Q: An arginine stands out at this site, the last of three in a row on a helix. It belongs to the PPC domain of Arabidopsis thaliana AT-hook motif nuclear-localized protein 29.

The target sequence is: PNVLRSHVLEVSSGADIVESVTTYARRRGRGVSILSGNGTVANVSLRQPATTAAHGANGGTGGVVALHGRFEILSLTGTVLPPPAPPGSGGLSIFLSGVQGQVIGGNVVAPLVASGPVILMAASFSNATFERLPLEDEGGEGGEGG

The starting binder, an antibody Fv, is: VH: QVQLQESGPGLVKPSETLSLTCTVSGFSIGDWLLHWVRQAPGKGLEWLGVIEDDETTYYNTPFTSRLTISVDTSKNQFSLKLSSVTAADTAVYYCARLDEGYFDHWGQGTLVTVSS VL: EIVLTQSPDFQSVTPKEKVTITCRASQSISKYLHWYQQKPDQSPKLLIKHASESASGIPSRFSGSGSGTDFTLTINSLEAEDAATYYCQQSSGDKVTFGQGTKLEIK

In silico complex, binder last:
Amino acid sequence: PNVLRSHVLEVSSGADIVESVTTYARRRGRGVSILSGNGTVANVSLRQPATTAAHGANGGTGGVVALHGRFEILSLTGTVLPPPAPPGSGGLSIFLSGVQGQVIGGNVVAPLVASGPVILMAASFSNATFERLPLEDEGGEGGEGG
Amino acid sequence: QVQLQESGPGLVKPSETLSLTCTVSGFSIGDWLLHWVRQAPGKGLEWLGVIEDDETTYYNTPFTSRLTISVDTSKNQFSLKLSSVTAADTAVYYCARLDEGYFDHWGQGTLVTVSS
Amino acid sequence: EIVLTQSPDFQSVTPKEKVTITCRASQSISKYLHWYQQKPDQSPKLLIKHASESASGIPSRFSGSGSGTDFTLTINSLEAEDAATYYCQQSSGDKVTFGQGTKLEIK
Repeated sequence: PNVLRSHVLEVSSGADIVESVTTYARRRGRGVSILSGNGTVANVSLRQPATTAAHGANGGTGGVVALHGRFEILSLTGTVLPPPAPPGSGGLSIFLSGVQGQVIGGNVVAPLVASGPVILMAASFSNATFERLPLEDEGGEGGEGG
Repeated sequence: QVQLQESGPGLVKPSETLSLTCTVSGFSIGDWLLHWVRQAPGKGLEWLGVIEDDETTYYNTPFTSRLTISVDTSKNQFSLKLSSVTAADTAVYYCARLDEGYFDHWGQGTLVTVSS
Repeated sequence: EIVLTQSPDFQSVTPKEKVTITCRASQSISKYLHWYQQKPDQSPKLLIKHASESASGIPSRFSGSGSGTDFTLTINSLEAEDAATYYCQQSSGDKVTFGQGTKLEIK
């Protein structure tokens, strides 16, 4: 009964991978980390990290890029945290190969729609907790007295 | 309309095997985990166990040698067998559906009395 | 095994009073603690999930709090229909456990 179990999950063509993994985790009361994914997806939306070095007047914005058509998954990783999870925690990152061999990556903006069966290698876990790591000057861990 | 219903004999003789079935509607048993929980008269809730979709079982420790939980997805049935019963096994038996770590739906429960 | 100890075992209370029931876990269970209400001859009913989230349809007078090892169920302004037995349940480990129960009666 250890913390981690491995799984092979199949997401059917047409299904939202994000919703599928979230539902799987929900029904078991466990967190799920996606280690890899194989298959194709279509019409993907990604949030790409902003760069500070290239920013003009509008620095730091993480725009959403819509990619039309089918893409092969090169990698899919991330974590769906067990409920309850802080807003914005977890999430999936993906790298895709286009028809001309170009590589495009970013943080997935749901939905992530499978355009054929997608096979996920995953690990599930329990007992996810939030911990605020202490700062010496703030005296944050149980040493404050009383 | 999620429903769970326990069924089985209400009277079982000591030393025999208690057998119960949970029949569900409004969802597929293959998509959810169901657990068995019991409650002796006047007592608290006692978790019995679960079988996961890969057939891994988790049983409450005192019942490990006597309890068998099984699932038949083709019949949408979830079953419990408890062998070598005594009067201490007299209880209301519930099946319950797990969602996010809590039981969101329970059957109505079925009383099983162990008596000679 | 994670042991859940509820307090008190029994409490006789007056309508409209505030009632507090506690559940203490033998080890940290983060927020994986849930509360149920059970009236005589009925199945348990989910009240609070994940320590503090109300289940659908639960009156606002029921609230939960806590994290780690110490958890509280609070009923603000008790009503007669709240006479019941209350259980906590943890889902942190691979095996489920329940507290022993707290019975509330109305004076």

How do they meet?

A: Every structure and outcome here is predicted, and none rests on measurement. That arginine is R28. Target residues carry no prefix, H: and L: mark the heavy and light chains, and numbering is sequential along each chain. H:L33 lies against R28 and H:D53 forms a salt bridge with it. Other acidic residues pair with R5, R26 and R30, while the light chain covers the loops around P84 and N127. This design is our first incumbent, meaning the best so far.

Q: Would dropping H:W32Y/H:D104R/L:S92Y mean missing a better binder?

A: No, its predicted binding is about the same, so the incumbent stays. H:Y32 keeps the tryptophan's packing against R27 and adds a hydrogen bond. L:Y92 rests on N127 and bonds to T129, while position H:104 makes no steady contact either way. The salt bridge from H:D99 to R26 disappears, so gains and losses may cancel.

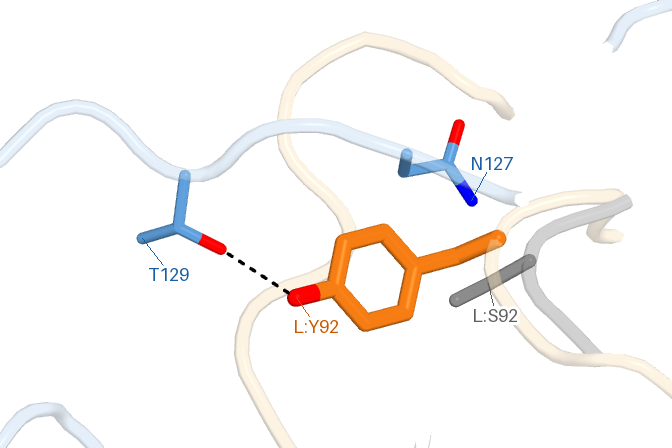
L:S92Y with N127 and T129, showing the old side chain in gray, the new in orange and target residues in blue. Throughout, dashed lines are the polar contacts of just the one model drawn; the text counts only contacts that most of the models share.

Q: Imagine a variant differing only by H:L98Q/H:D104S. How would its affinity compare?

A: It is predicted to be higher, and this becomes the incumbent. In CDR-H3, leucine only grazes R27 and R28, whereas glutamine's amide hydrogen-bonds to their backbone. That is a plausible source of the gain, since H:S104 has no lasting contact, but the two mutations are not separated.

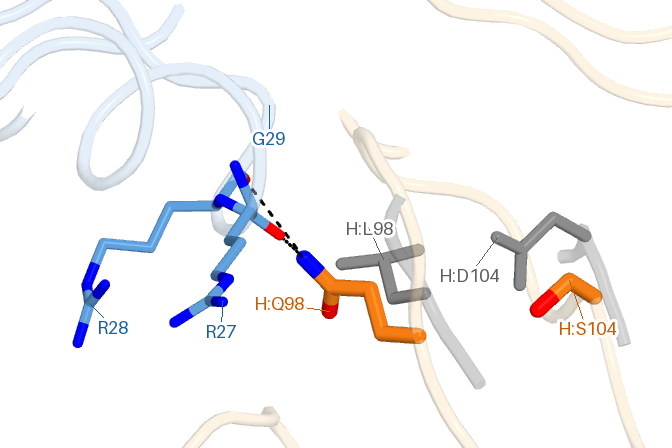
H:L98Q/H:D104S with target residues R27, R28 and G29.

Q: Suppose H:Q98G/H:G101L/L:E53L were introduced. What would happen to binding?

A: It would probably weaken greatly, so the incumbent stays. No reliable pose emerges, leaving only the old contacts to reason from. Glycine removes the amide of H:Q98, and leucine may crowd the spot where H:G101 brushes R27, R28 and G29. L:E53 has no steady contact to lose.

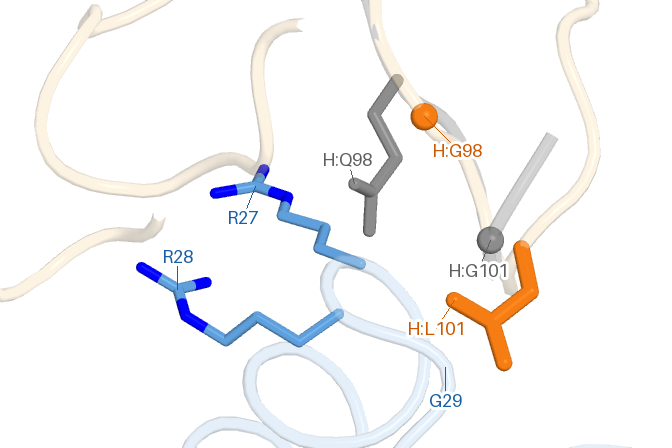
H:Q98G/H:G101L with target residues R27, R28 and G29.

Q: Where does H:D31A/H:D53E stand relative to the incumbent?

A: Level with it in predicted binding, and it is not kept. Position H:31 in CDR-H1 bonds to R27 through its backbone, which alanine can also do. The longer H:E53 in CDR-H2 preserves the R28 salt bridge and reaches Y24, with no evident net benefit.

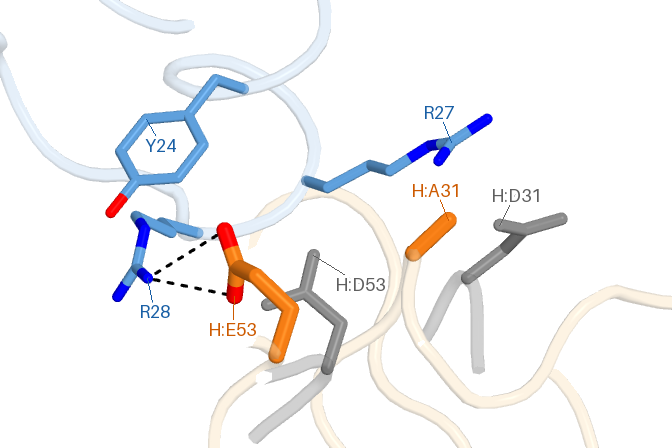
H:D31A/H:D53E with target residues Y24, R27 and R28.

Q: Does H:L33D/L:S92A retain less affinity than the incumbent?

A: Yes, it is predicted to retain less and is set aside. H:D33 gains a salt bridge to R28, and L:A92 keeps a backbone bond to S126 while adding one to N127, so these contacts do not explain the decline. Perhaps stripping water from a carboxylate at H:33 costs more than the bridge repays.

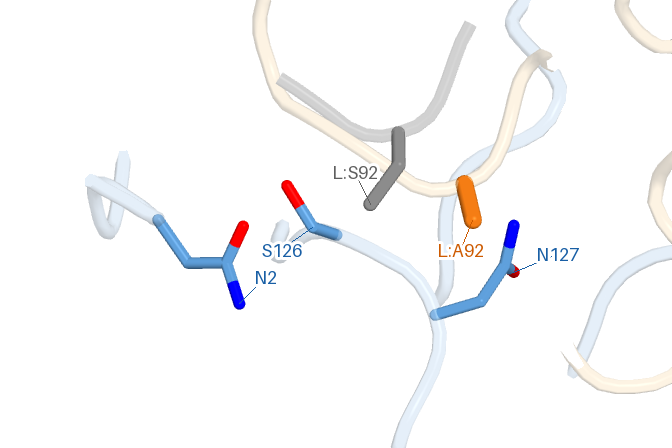
L:S92A with target residues N2, S126 and N127.

Q: I'm tempted to drop H:E55G/L:I29V/L:Y32K. Would I miss a better binder?

A: No, drop it; modelled binding declines. In CDR-L1, lysine trades the tyrosine's glancing contacts around P82 to P84 for a hydrogen bond to the S126 backbone, and L:V29 loses a faint touch on N127. H:E55 has no steady contact, but removing an acid while adding a base may be unfavorable near so many arginines.

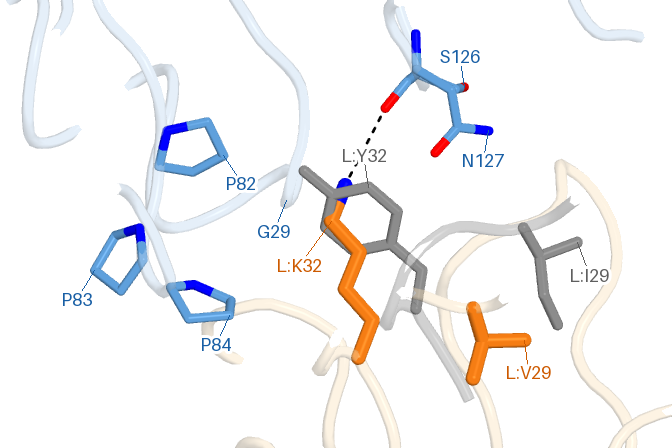
L:I29V/L:Y32K with target residues including P82, P84, S126 and N127.

Q: Picture the incumbent with just H:E100K/L:I29H/L:G93A. How would its affinity compare?

A: It is predicted to be far lower, with no credible pose, and the incumbent stays. H:E100 lies against R26 and bonds to it backbone to backbone, so lysine there plausibly brings charge repulsion. The light-chain positions touch the target only lightly beforehand, though their mutations may contribute.

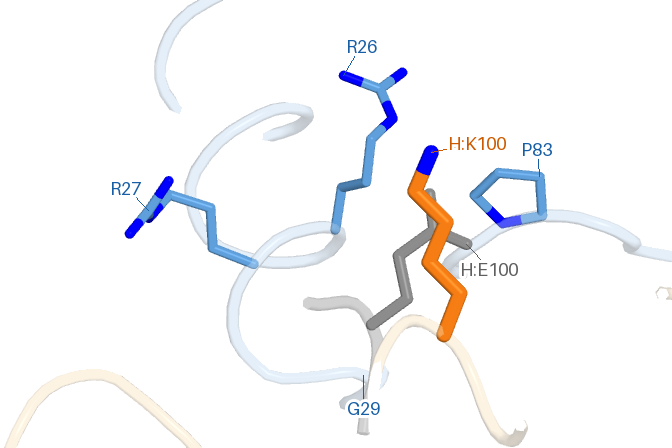
H:E100K with target residues R26, R27, G29 and P83.

Q: Suppose H:D31F/L:S30Y/L:Y32L went in. What happens to binding?

A: Probably little change, so these are not carried forward. H:F31 adds packing against R27, L:Y30 reaches P84 and G146, and L:L32 settles on P84. However, the pose shifts and H:Q98 loses its bond to R27, so the extra hydrophobic contact may merely offset losses elsewhere.

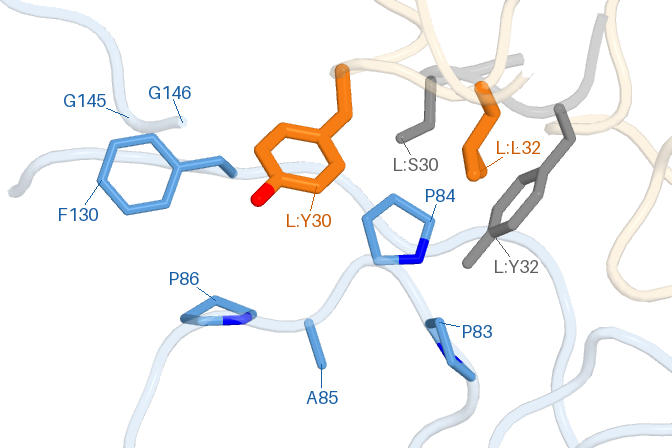
L:S30Y/L:Y32L with target residues including P83, P84 and G146.

Q: Where does L:S92Q/L:G93Y/L:D94Y stand against the incumbent?

A: Far behind in predicted binding, so it is discarded. In the incumbent, this CDR-L3 stretch makes backbone bonds to S126 and R5, and L:D94 lies against V3. The variant cannot be placed with confidence. Three larger side chains, with the loss of a flexible glycine and an acid, may spoil the loop's fit.

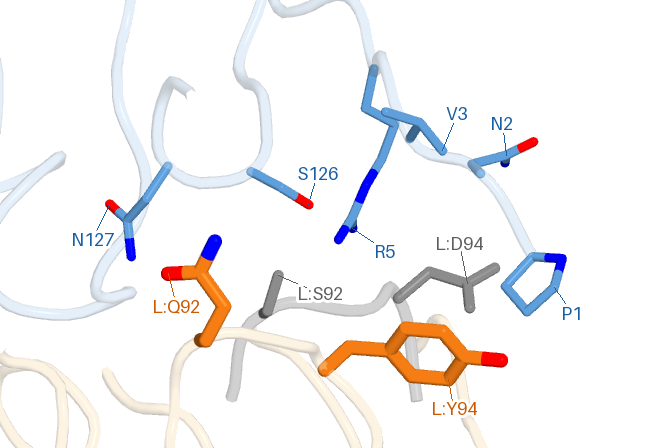
L:S92Q/L:D94Y with target residues including V3, R5, S126 and N127.

Q: Does H:W32Y/H:L33F/H:D99Y retain less affinity than the incumbent?

A: No, it is predicted to hold more and takes over. H:Y32 lies against R27, where the incumbent's tryptophan has no steady contact. H:F33 extends the packing at R28 to R30. H:D99 only skims R27, whereas H:Y99 packs against R26 and R27 and hydrogen-bonds to R26. Aromatic rings suit arginine's flat guanidinium group and long aliphatic stem, which may explain the joint gain.

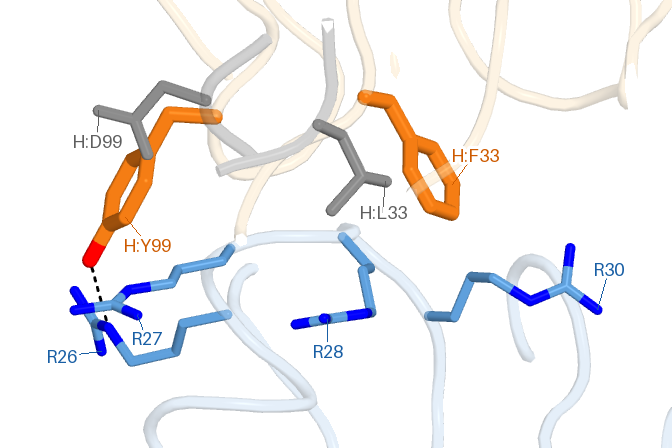
H:L33F/H:D99Y with target residues R26, R27, R28 and R30.

Q: If I leave out H:Y58H/H:Q98S/H:Y99D, do I miss a better binder?

A: No, leave it out; predicted binding falls sharply and no dependable pose remains. The mutations replace the ring resting on P1, the amide bonded to the R28 backbone and the tyrosine covering R26 and R27. Their shares in the loss cannot be separated.

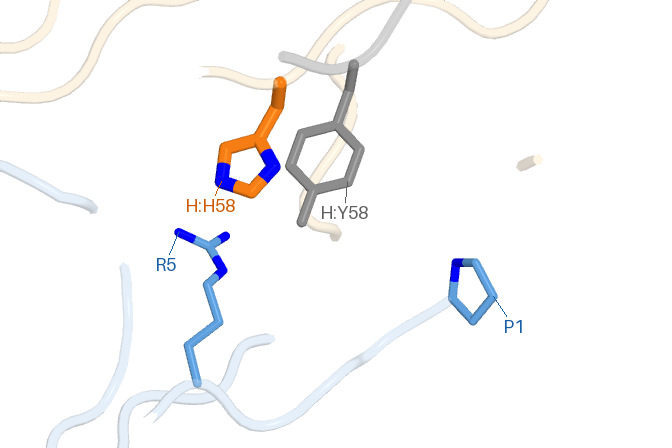
H:Y58H with target residues P1 and R5.

Q: Imagine changing only H:Q98T/L:Y32R/L:S92A. How would affinity compare?

A: It is computed to be higher, making this the incumbent. The mutated positions do not show why: H:T98 gives up the bond to R28, L:R32 keeps contact with P84 but loses N127, and L:A92 retains a backbone bond to N127. Elsewhere, the backbones of H:G30 and H:D31 gain hydrogen bonds to R28, so CDR-H1 may sit better.

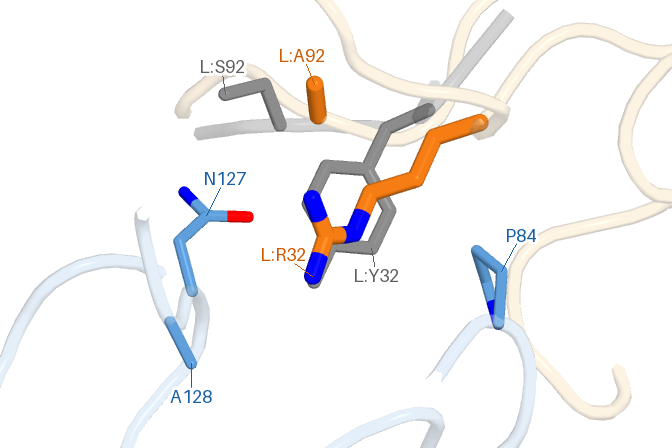
L:Y32R/L:S92A with target residues P84, N127 and A128.

Q: Suppose H:G30W/H:F33Q/L:H50V were introduced. What would binding do?

A: It would probably weaken greatly, and the incumbent stays. With no trustworthy pose, the reasons are inferred. Tryptophan may disturb the backbone bond from H:G30 to R28, glutamine removes the ring against R28 and R30, and valine may not cover P83 and P84 as L:H50 does.

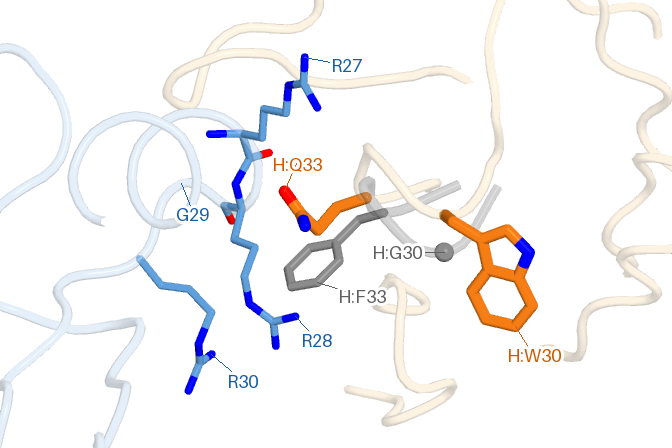
H:G30W/H:F33Q with target residues R27, R28, G29 and R30.

Q: Where does H:F33D/L:R32K/L:S91H stand relative to the incumbent?

A: Behind it in predicted binding, so it is not kept. H:D33 scarcely reaches R28, where phenylalanine packs against both R28 and R30, and CDR-H1 loses hydrogen bonds to R27 and R28. L:K32 stays on P84 and adds a bond to the S126 backbone, and L:H91 newly grazes the target, apparently without compensating.

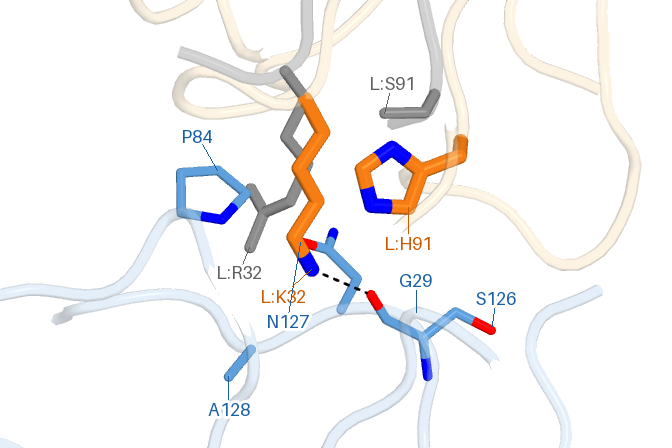
L:R32K/L:S91H with target residues including G29, P84 and S126.

Q: Which design comes out best overall?

A: The one carrying H:W32Y/H:L33F/H:L98T/H:D99Y/H:D104S/L:Y32R/L:S92A. It is predicted to bind far better than the start, with moderate confidence in the modelled interface.

Its sequence is: VH: QVQLQESGPGLVKPSETLSLTCTVSGFSIGDYFLHWVRQAPGKGLEWLGVIEDDETTYYNTPFTSRLTISVDTSKNQFSLKLSSVTAADTAVYYCARTYEGYFSHWGQGTLVTVSS VL: EIVLTQSPDFQSVTPKEKVTITCRASQSISKRLHWYQQKPDQSPKLLIKHASESASGIPSRFSGSGSGTDFTLTINSLEAEDAATYYCQQSAGDKVTFGQGTKLEIK

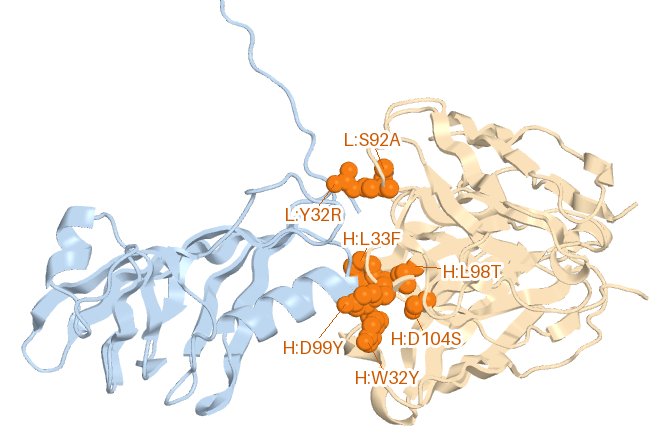
The whole final complex, with the target in pale blue, the binder in pale orange and side chains that differ from the start as orange spheres.

Q: What does this target want from a binder?

A: The predictions favor meeting its arginines with both rings and acids. H:Y32, H:F33 and H:Y99, which arrive together, cover R26, R27, R28 and R30. Around them, H:E100 pairs with R26, H:D31 with R27, H:D53 with R28, H:E52 with R5 and R30, and H:D54 with R5. Backbone bonds tie CDR-H1 to R28 and L:A92 to N127, while L:K31, L:R32 and L:H50 cover P84.

Position H:31 appears tolerant in the earlier background, and H:98 carries glutamine or threonine in improved variants. The predictions disfavor variants with aspartate or glutamine at H:33, glycine or serine at H:98, lysine at H:100 or L:32, or bulky replacements for H:G30, H:G101 or L:G93. Each of those comes with other mutations, so they are cautions about combinations, with no single cause isolated.